# Mutating an antibody Fv against the DNA polymerase III chi subunit

The target was the DNA polymerase III chi subunit from Marinimicrobium.

Target sequence: MNRIDFYILPSDAPEARWHFVGRLADKAARLGHRVLIAVDNAEQAQALDEHLWAQPEDSFLPHRRLGDTDAPAAAVEITDSEQCGDHRDVLINLRTAVPSHFEQFERLAEVVIQAPEVLKTTREHFSFYKSRGYPVRHQQL

Starting Fv, with the heavy chain (HC) and light chain (LC) each numbered sequentially: VH: QVQLQQSRAELARPGASVKMSCKASGYTFTNYSLQWVKQRPGQALEWIGYILPSRGTTKNNQKFKDKATLTADKSSSTAYMQLSSLTSDDSAVYYCARESFFTSYWGQGTTLTVSS VL: DIVLTQSPAILSVTPGDSVSLSCRASQSVKEFLHWYQQRSHESPRLLITYADELASGIPSRFSGNGSGTDFTLNINSVETEDFGMYFCQQAEKEPLTFGGGTKLEIK

Predicted structure:
């Protein structure tokens, strides 16, 4: 685990969160990284997947659900569980809980929007990482 | 730059109601919750509650449930607090504040004096 | 409600002195403890978030530490603009509550 980043967005909208996640994942994938995006449940995984495919038609991010062997292999995968597959590089956490296996990743990103429920959970994540001495950085966007 | 411009000082009689305002500029009003805080001289600050303008939702400190009503007008980027059934204990400076993960911006305060 | 007790109530110091202000919570607030400064006739100004994170634009002579129930605000080499009231605030549990304050005054 080399670093944990908190990206503080100037929006309370879930769509702004997903848009930023897409840009972050795309940049990481283009730099040769494998990216796992973790969400709480299948409904969120579906919504995020649909959002990433519905981005402007000139913007293409190859991705699939973790464990979907019927889909082409992709650097970016979405999980709605604690399963990580063989990912060891970049984790983007959108779950309400701290990911139980986050330490195996080189990098972890937390993406914050100004909605009270997201602020509460991401503040708890920040406190958890800080209190345990992990290398936390933050950026106000 | 973020600014919260609060309404002018109020003088009121016991039993009346007043409505004070907090006008936001320098950011998108609907993107953040807006907090209200009471300060009486020589006493600790008291959290009144917040409003989330995008959803119109509020949350109040139970102590202020029947005292303070929080509203917002998205078109004017203005939050309001109405105080009812005024007593001398309501004489205070009232602040609005916009909080984010690592930042907090405060208005200049509105002084309310309740006297008979 | 979580009660925050600040001590001392008043600190009288000379510019250049270093001081520590205490805030004690009636139950654990983890790291969700913030510090505010309020100069005479001004609104509160955020100094420290999450016990030890310096707020944007705040001089490095301010620092915070602590966790759980016991917290400290440190001011290294007090400057004349530092005189005023200092409040702690907890954000672990609603209702959000504030300490009674410490007045920092010139000796």
């Amino acid at each position: 685990m080399n670093r944990i980043d908190f990206y503080i967005l100037p929006s309370d909208a879930p769509e702004a969160r997903w848009h930023f996640v897409g840009r972050l994942a795309d940049k990481a994938a283009r730099l040769g990284h494998r990216v796992l995006i973790a969400v709480d449940n299948a409904e969120q995984a579906q919504a995020l997947d649909e959002h990433l495919w519905a981005q402007p038609e000139d913007s293409f991010l190859p991705h699939r659900r973790l464990g979907d062997t019927d889909a082409p292999a992709a650097a970016v995968e979405i999980t709605d569980s604690e399963q990580c597959g063989d990912h060891r590089d970049v984790l983007i956490n959108l779950r309400t809980a701290v990911p139980s296996h986050f330490e195996q990743f080189e990098r972890l990103a937390e993406v914050v929007i100004q909605a009270p429920e997201v602020l509460k959970t991401t503040r708890e994540h920040f406190s958890f990482y800080k209190s345990r001495g992990y290398p936390v950085r933050h950026q106000q966007l | 730059q973020v600014q919260l411009q609060q309404s002018r000082a109020e003088l009121a009689r016991p039993g009346a109601s007043v409505k004070m305002s907090c006008k936001a500029s320098g950011y998108t009003f609907t993107n953040y919750s807006l907090q209200w805080v009471k300060q009486r001289p020589g006493q600790a600050l008291e959290w009144i509650g917040y409003i989330l303008p995008s959803r119109g939702t509020t949350k109040n400190n139970q102590k202020f449930k029947d005292k303070a009503t929080l509203t917002a007008d998205k078109s004017s980027s203005t939050a309001y607090m109405q105080l009812s059934s005024l007593t001398s204990d309501d004489s205070a400076v009232y602040y609005c504040a916009r909080e984010s993960f690592f930042t907090s911006y405060w208005g200049q305060g509105t002084t309310l004096t309740v006297s008979s | 409600d979580i009660v925050l007790t600040q001590s001392p109530a008043i600190l009288s110091v000379t510019p250049g002195d270093s001081v520590s202000l205490s805030c004690r919570a009636s139950q654990s607030v983890k790291e969700f403890l913030h510090w505010y400064q309020q100069r005479s006739h001004e609104s509160p100004r955020l100094l420290i978030t999450y016990a030890d994170e310096l707020a944007s634009g705040i001089p490095s002579r301010f620092s915070g530490n602590g966790s759980g129930t016991d917290f400290t605000l440190n001011i290294n080499s007090v400057e004349t603009e530092d005189f005023g009231m200092y409040f702690c605030q907890q954000a672990e549990k609603e209702p959000l509550t504030f300490g009674g304050g410490t007045k920092l005054e010139i000796k």

All structures and changes in binding described here were predicted by computer, and none was measured.

## HC F101E

Placing glutamate in CDR-H3 with HC F101E sharply lowered predicted affinity. The phenylalanine had nestled among target residues F6, I8, V112, T122, R123 and F126, a mostly hydrophobic patch where strands meet a helix. The variant had no reliable binding pose, probably because burying a carboxylate among those side chains is costly. The starting design remained the parent sequence.

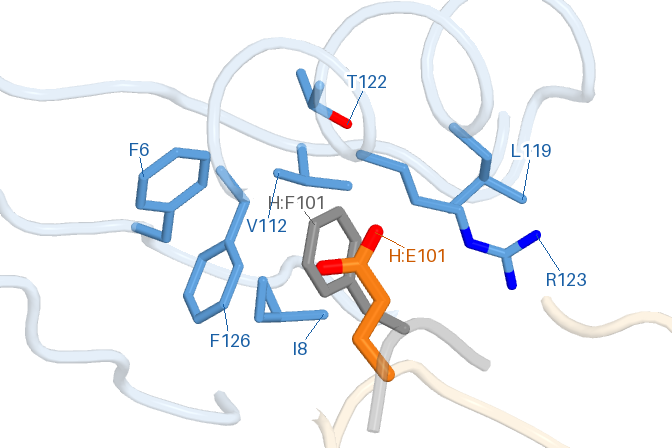
HC F101E, with the old side chain in gray, the new one in orange, and target residues including F6, I8, V112 and F126 in blue. Dashes in these pictures mark polar contacts in a single prediction; the description keeps to bonds found in a majority of the models.

## LC E53Y

LC E53Y, in CDR-L2, left predicted affinity about where it was and was not kept. The glutamate had rested against target F126 and formed a salt bridge with target K130. Tyrosine preserved the packing but gave up the charge pair, while LC Y50 gained a backbone hydrogen bond to K130. The loss and gain may have offset each other.

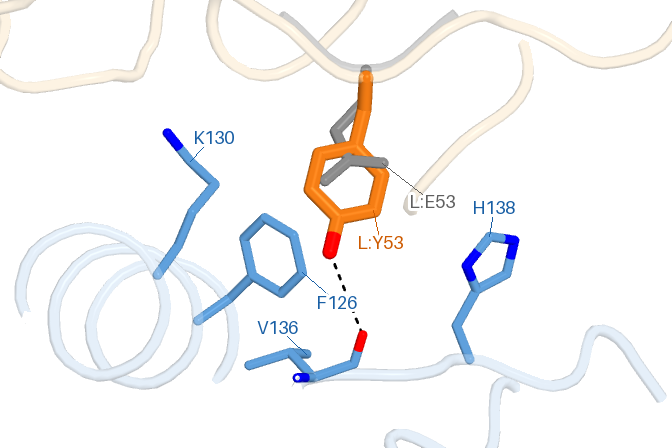
LC E53Y beside target F126, K130, V136 and H138.

## HC N31L

The modelled interface deteriorated badly with HC N31L, and the parent sequence stood. This CDR-H1 asparagine had lain against P10 and S11 in a target loop, hydrogen bonding to the P10 backbone. With leucine, the antibody could not be placed with confidence. Leucine is similar in size but wholly nonpolar, which suggests that polarity mattered beside this loop.

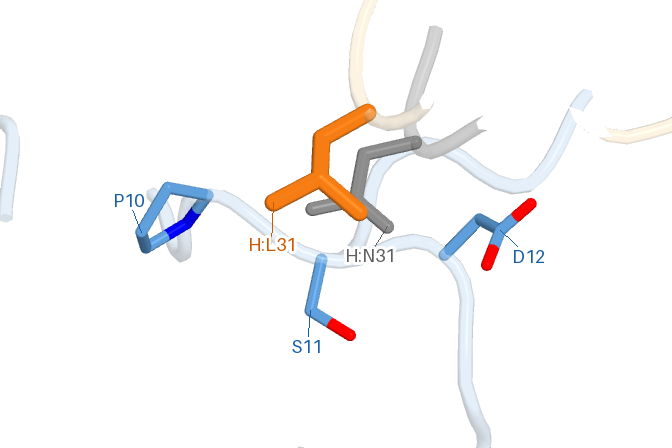
HC N31L next to target P10, S11 and D12.

## HC Y50D

Predicted affinity was far lower for the CDR-H2 mutation HC Y50D, which was dropped. The tyrosine had only grazed target P116, yet the aspartate variant had no convincing pose. So light a contact does not explain the loss, though the ring may have helped support the antibody's own loops.

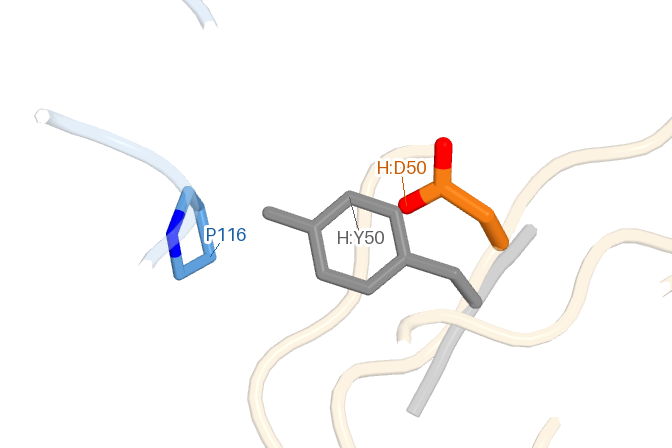
HC Y50D near target P116.

## LC A91F

With LC A91F, in CDR-L3, the modelled interface improved, and this variant became the parent sequence. Alanine had made no consistent contact, whereas phenylalanine reached R123 on the target helix. Elsewhere, HC E99 gained a salt bridge to that same arginine, and HC F101 added packing against target L119.

An aromatic ring offers a good surface for the long, flat-ended side chain of arginine. It may have steadied R123 where the heavy chain could also engage it.

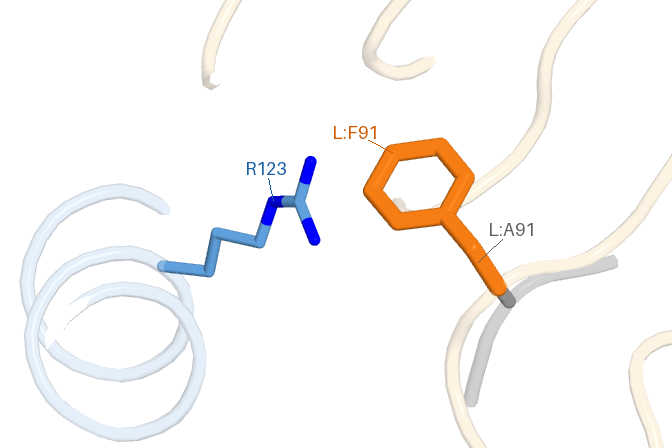
LC A91F alongside target R123.

## HC N31R/Y32V/S54Y

The triple mutation HC N31R/Y32V/S54Y gave much lower predicted affinity and was discarded. In the parent sequence, HC N31 had contacted target P10 and S11, HC Y32 had leaned on target P10 and Q114, and HC S54 in CDR-H2 had hydrogen bonded to target D12. No trustworthy pose emerged for the variant. Reshaping so much of the surface facing one target loop probably spoiled the fit, but no single mutation could be blamed.

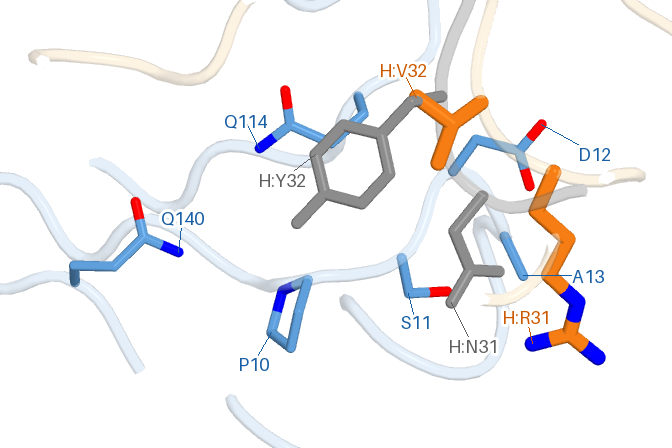
HC N31R/Y32V overlaid on the parent sequence's pose, with target residues including P10, S11, D12 and Q114.

## HC F101L

HC F101L lowered predicted affinity, so phenylalanine stayed. Leucine still touched target I8, V112, L119 and R123, but no longer reached F6, T122 or F126. Target R123 also lost its salt bridge with HC E99 and its hydrogen bonds with the HC S100 backbone and LC Y50.

New hydrogen bonds, from HC S100 to target Q114 and from the LC F91 backbone to R123, apparently did not compensate. The patch seemed to need the ring's size and shape as well as its hydrophobicity.

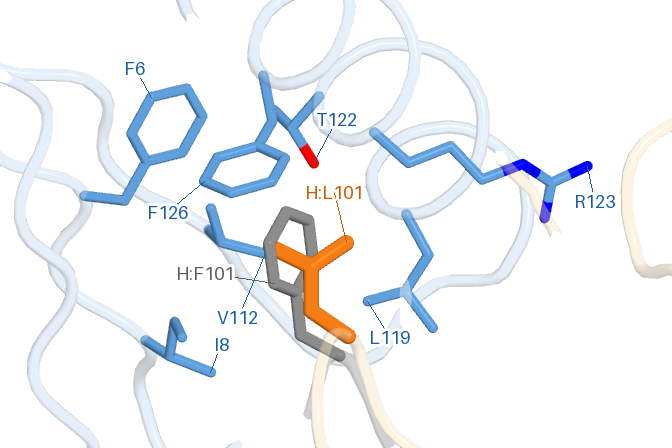
HC F101L among target F6, I8, V112, L119, T122, R123 and F126.

## HC F101R/F102A and LC F91S

Combining HC F101R/F102A with LC F91S made the modelled interface deteriorate severely, and none of these mutations was retained. HC F101 had occupied the hydrophobic patch, HC F102 had covered target I8, F126 and H138, and LC F91 had supported target R123. Without those rings, the pose was uncertain. Lost packing and a charge aimed at a nonpolar surface were both plausible causes, which this variant could not separate.

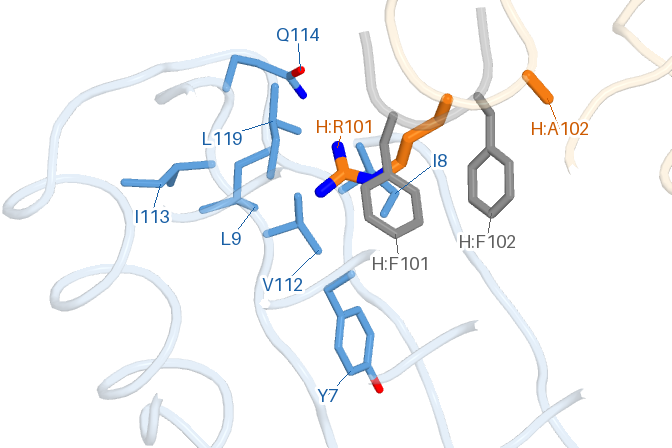
HC F101R/F102A superimposed on the parent sequence's pose, near target residues including I8, V112, Q114 and L119.

## HC L52V

Predicted affinity rose with HC L52V, which was carried into the parent sequence. Both leucine and valine at this CDR-H2 position sat against target P116, so the contacts did not explain the gain. One possibility is that the shorter, beta-branched valine met the proline with less strain or less loss of flexibility.

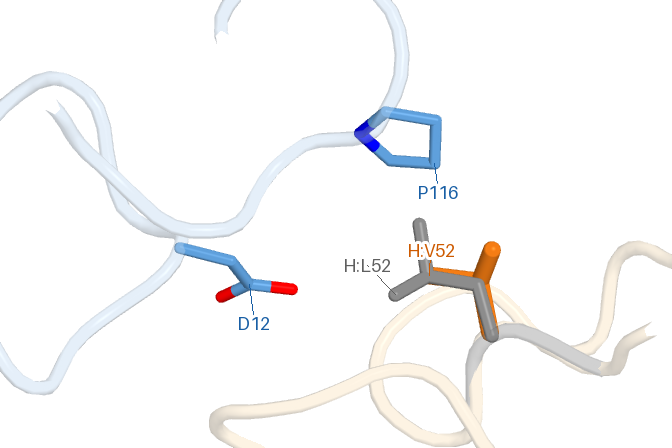
HC L52V with target D12 and P116.

## LC E31D

Shortening a CDR-L1 side chain with LC E31D made no real difference to predicted affinity, and glutamate was retained. Aspartate kept the hydrogen bond to target S127 and added a salt bridge to target K130, but LC E53 lost its own bridge to that lysine. LC Y50 traded its hydrogen bond to target R123 for a backbone one to K130, and HC S100 gained one to target Q114. The polar contacts seemed to have been reshuffled with little net benefit.

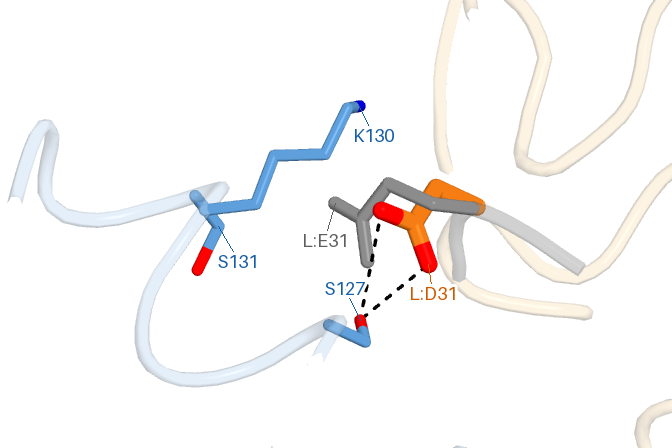
LC E31D beside target S127, K130 and S131.

## HC F102M and LC E53I/L96Y

HC F102M together with LC E53I/L96Y improved the modelled interface, and all three entered the parent sequence. Methionine at HC 102 kept contact with target H138 but gave up I8 and F126. Isoleucine at LC 53 replaced the salt bridge to target K130 with packing against both F126 and K130. At LC 96, in CDR-L3, neither residue engaged the target consistently.

Lysine has a long hydrocarbon stem, so a nonpolar neighbor can suit it. That might have helped here, as might altered packing within the antibody, but none of these mutations was tested alone.

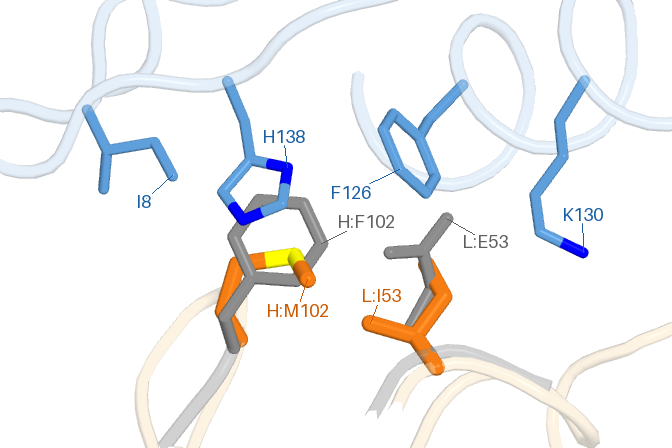
HC F102M and LC E53I with target I8, F126, K130 and H138.

## HC Y32Q/Y50I and LC Y50W

Predicted affinity fell steeply for HC Y32Q/Y50I plus LC Y50W, so all three tyrosines stayed. HC Q32 held on to target Q114 but lost P10, and neighboring HC N31 lost its hydrogen bond to the P10 backbone. HC I50 lacked the packing that the tyrosine had by then established with target P116.

In CDR-L2, LC W50 still lay against target R123 and F126 and also reached S127, but the hydrogen bond to R123 was gone. With losses in several places, each mutation's share remained unclear.

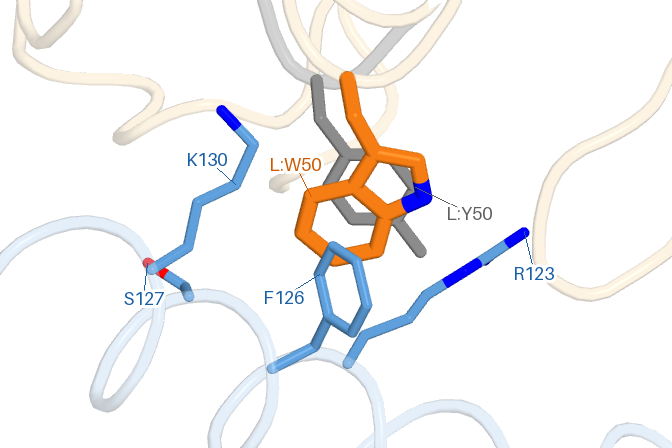
LC Y50W near target R123, F126, S127 and K130.

## LC E92R

The charge reversal LC E92R left the modelled interface essentially unchanged and was not adopted. Neither side chain at this CDR-L3 position made a lasting contact with the target. Although acidic target E124 lay in the vicinity, the arginine formed no salt bridge with it.

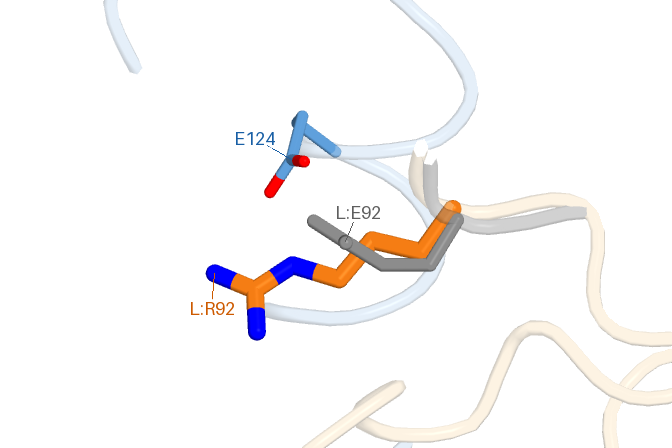
LC E92R and target E124.

## HC N31Q

Predicted affinity held steady with HC N31Q, and the parent sequence kept its asparagine. Glutamine maintained the packing against target P10 and S11 but lost the hydrogen bond to the P10 backbone. That bond therefore looked dispensable, at least in this background. The earlier leucine result may have owed more to that side chain's branched shape or nonpolar character than to a missing bond.

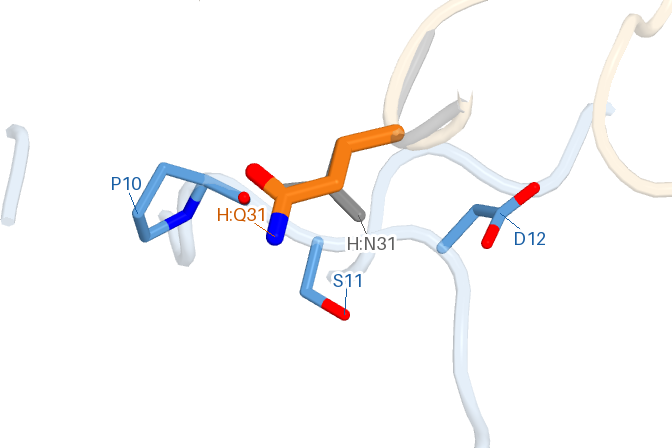
HC N31Q beside target P10, S11 and D12.

## LC F32Y

Adding a hydroxyl in CDR-L1 through LC F32Y caused a large drop in predicted affinity, and the variant was set aside. Phenylalanine had pressed against target R123 and S127. Tyrosine kept the S127 contact and gained a hydrogen bond to the R123 backbone, but stopped packing against that arginine. Accommodating the hydroxyl may have displaced the ring, sacrificing a fit worth more than the new bond.

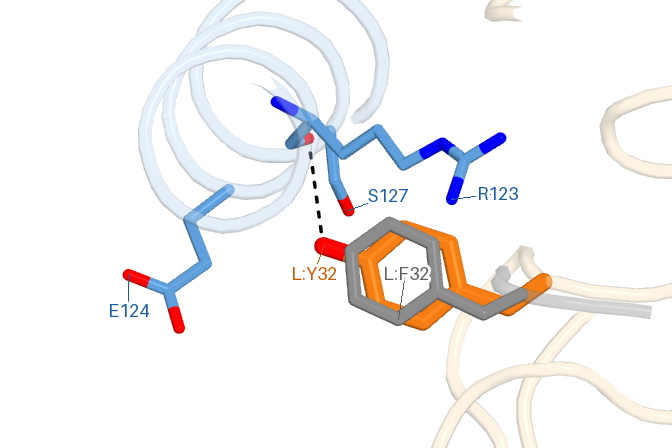
LC F32Y with target R123, E124 and S127.

## LC F32P

The modelled interface deteriorated with LC F32P, which was also left behind. Proline lost the ring's contact with target R123 and only brushed S127. The antibody shifted on the target, breaking the hydrogen bonds from LC E31 to S127 and from LC Y50 to R123. Both replacements at LC 32 thus pointed to the value of packing against the arginine, although proline may also have distorted the loop.

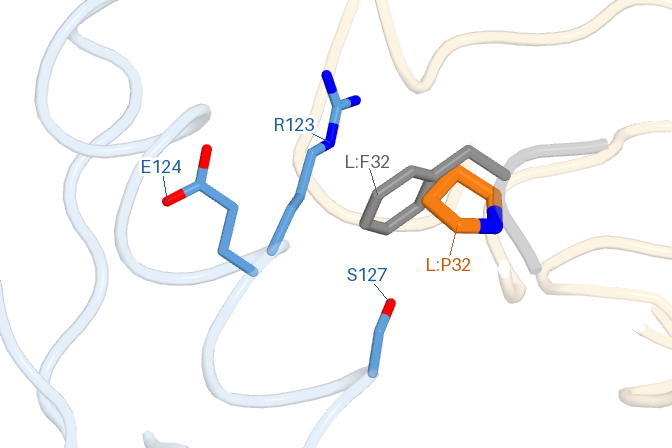
LC F32P near target R123, E124 and S127.

## HC T30N

HC T30N had no appreciable effect on predicted affinity and was not kept. Threonine and asparagine each made only glancing contact with target D12. This CDR-H1 position sat at the rim of the interface, where exchanging small polar residues probably mattered little.

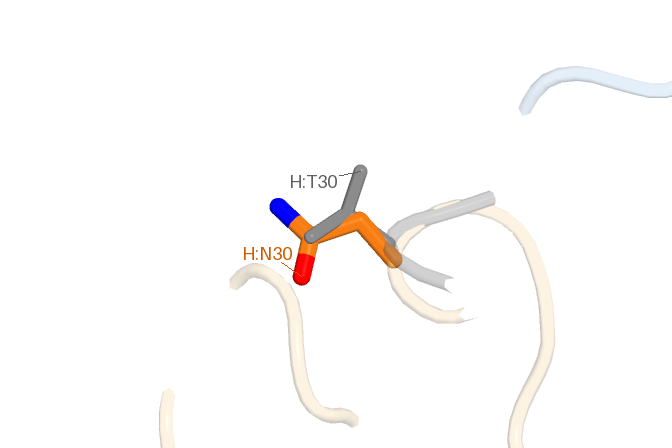
HC T30N, with no target residue near enough to be drawn.

## The final design

The best design carried HC L52V/F102M and LC E53I/A91F/L96Y. Its predicted affinity was far higher than that of the starting Fv, and its interface was modelled with confidence.

Final sequence: VH: QVQLQQSRAELARPGASVKMSCKASGYTFTNYSLQWVKQRPGQALEWIGYIVPSRGTTKNNQKFKDKATLTADKSSSTAYMQLSSLTSDDSAVYYCARESFMTSYWGQGTTLTVSS VL: DIVLTQSPAILSVTPGDSVSLSCRASQSVKEFLHWYQQRSHESPRLLITYADILASGIPSRFSGNGSGTDFTLNINSVETEDFGMYFCQQFEKEPYTFGGGTKLEIK

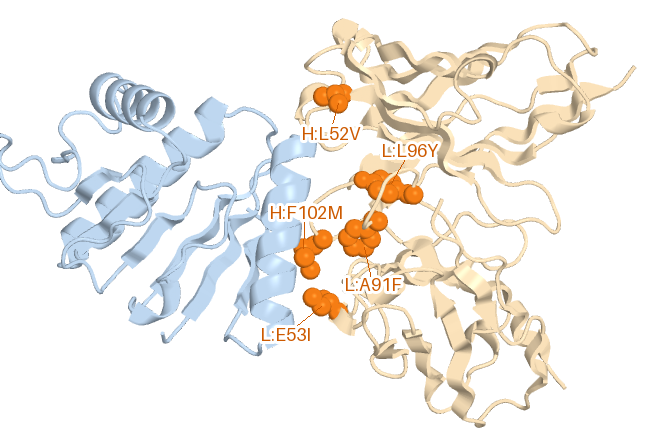
The whole final complex, with the target in pale blue, the antibody in pale orange, and side chains that differ from the start as orange spheres.

## What this target wants from a binder

The predictions favored phenylalanine at HC 101, filling the hydrophobic patch around target F6, I8, V112, L119 and F126. They also favored surrounding target R123, with phenylalanines at LC 32 and LC 91 for packing, LC Y50 and the HC S100 backbone for hydrogen bonds, and HC E99 for a salt bridge.

Along the target's P10 loop, the preferred arrangement had an amide side chain at HC 31, accompanied by HC Y32 and S54. Beside target P116, it had tyrosine at HC 50 and a compact valine at HC 52. Target K130 kept a salt bridge with LC D52 but did not appear to need another from LC 53. Isoleucine there, methionine at HC 102 and tyrosine at LC 96 were supported only as a group, while HC 30 and LC 92 tolerated the mutations tried.

The predictions argued against a charged or smaller residue at HC 101, leucine at HC 31, aspartate at HC 50, and tyrosine or proline at LC 32. Above all, they favored preserving aromatic packing in the hydrophobic patch and around R123, even when a replacement offered a new hydrogen bond.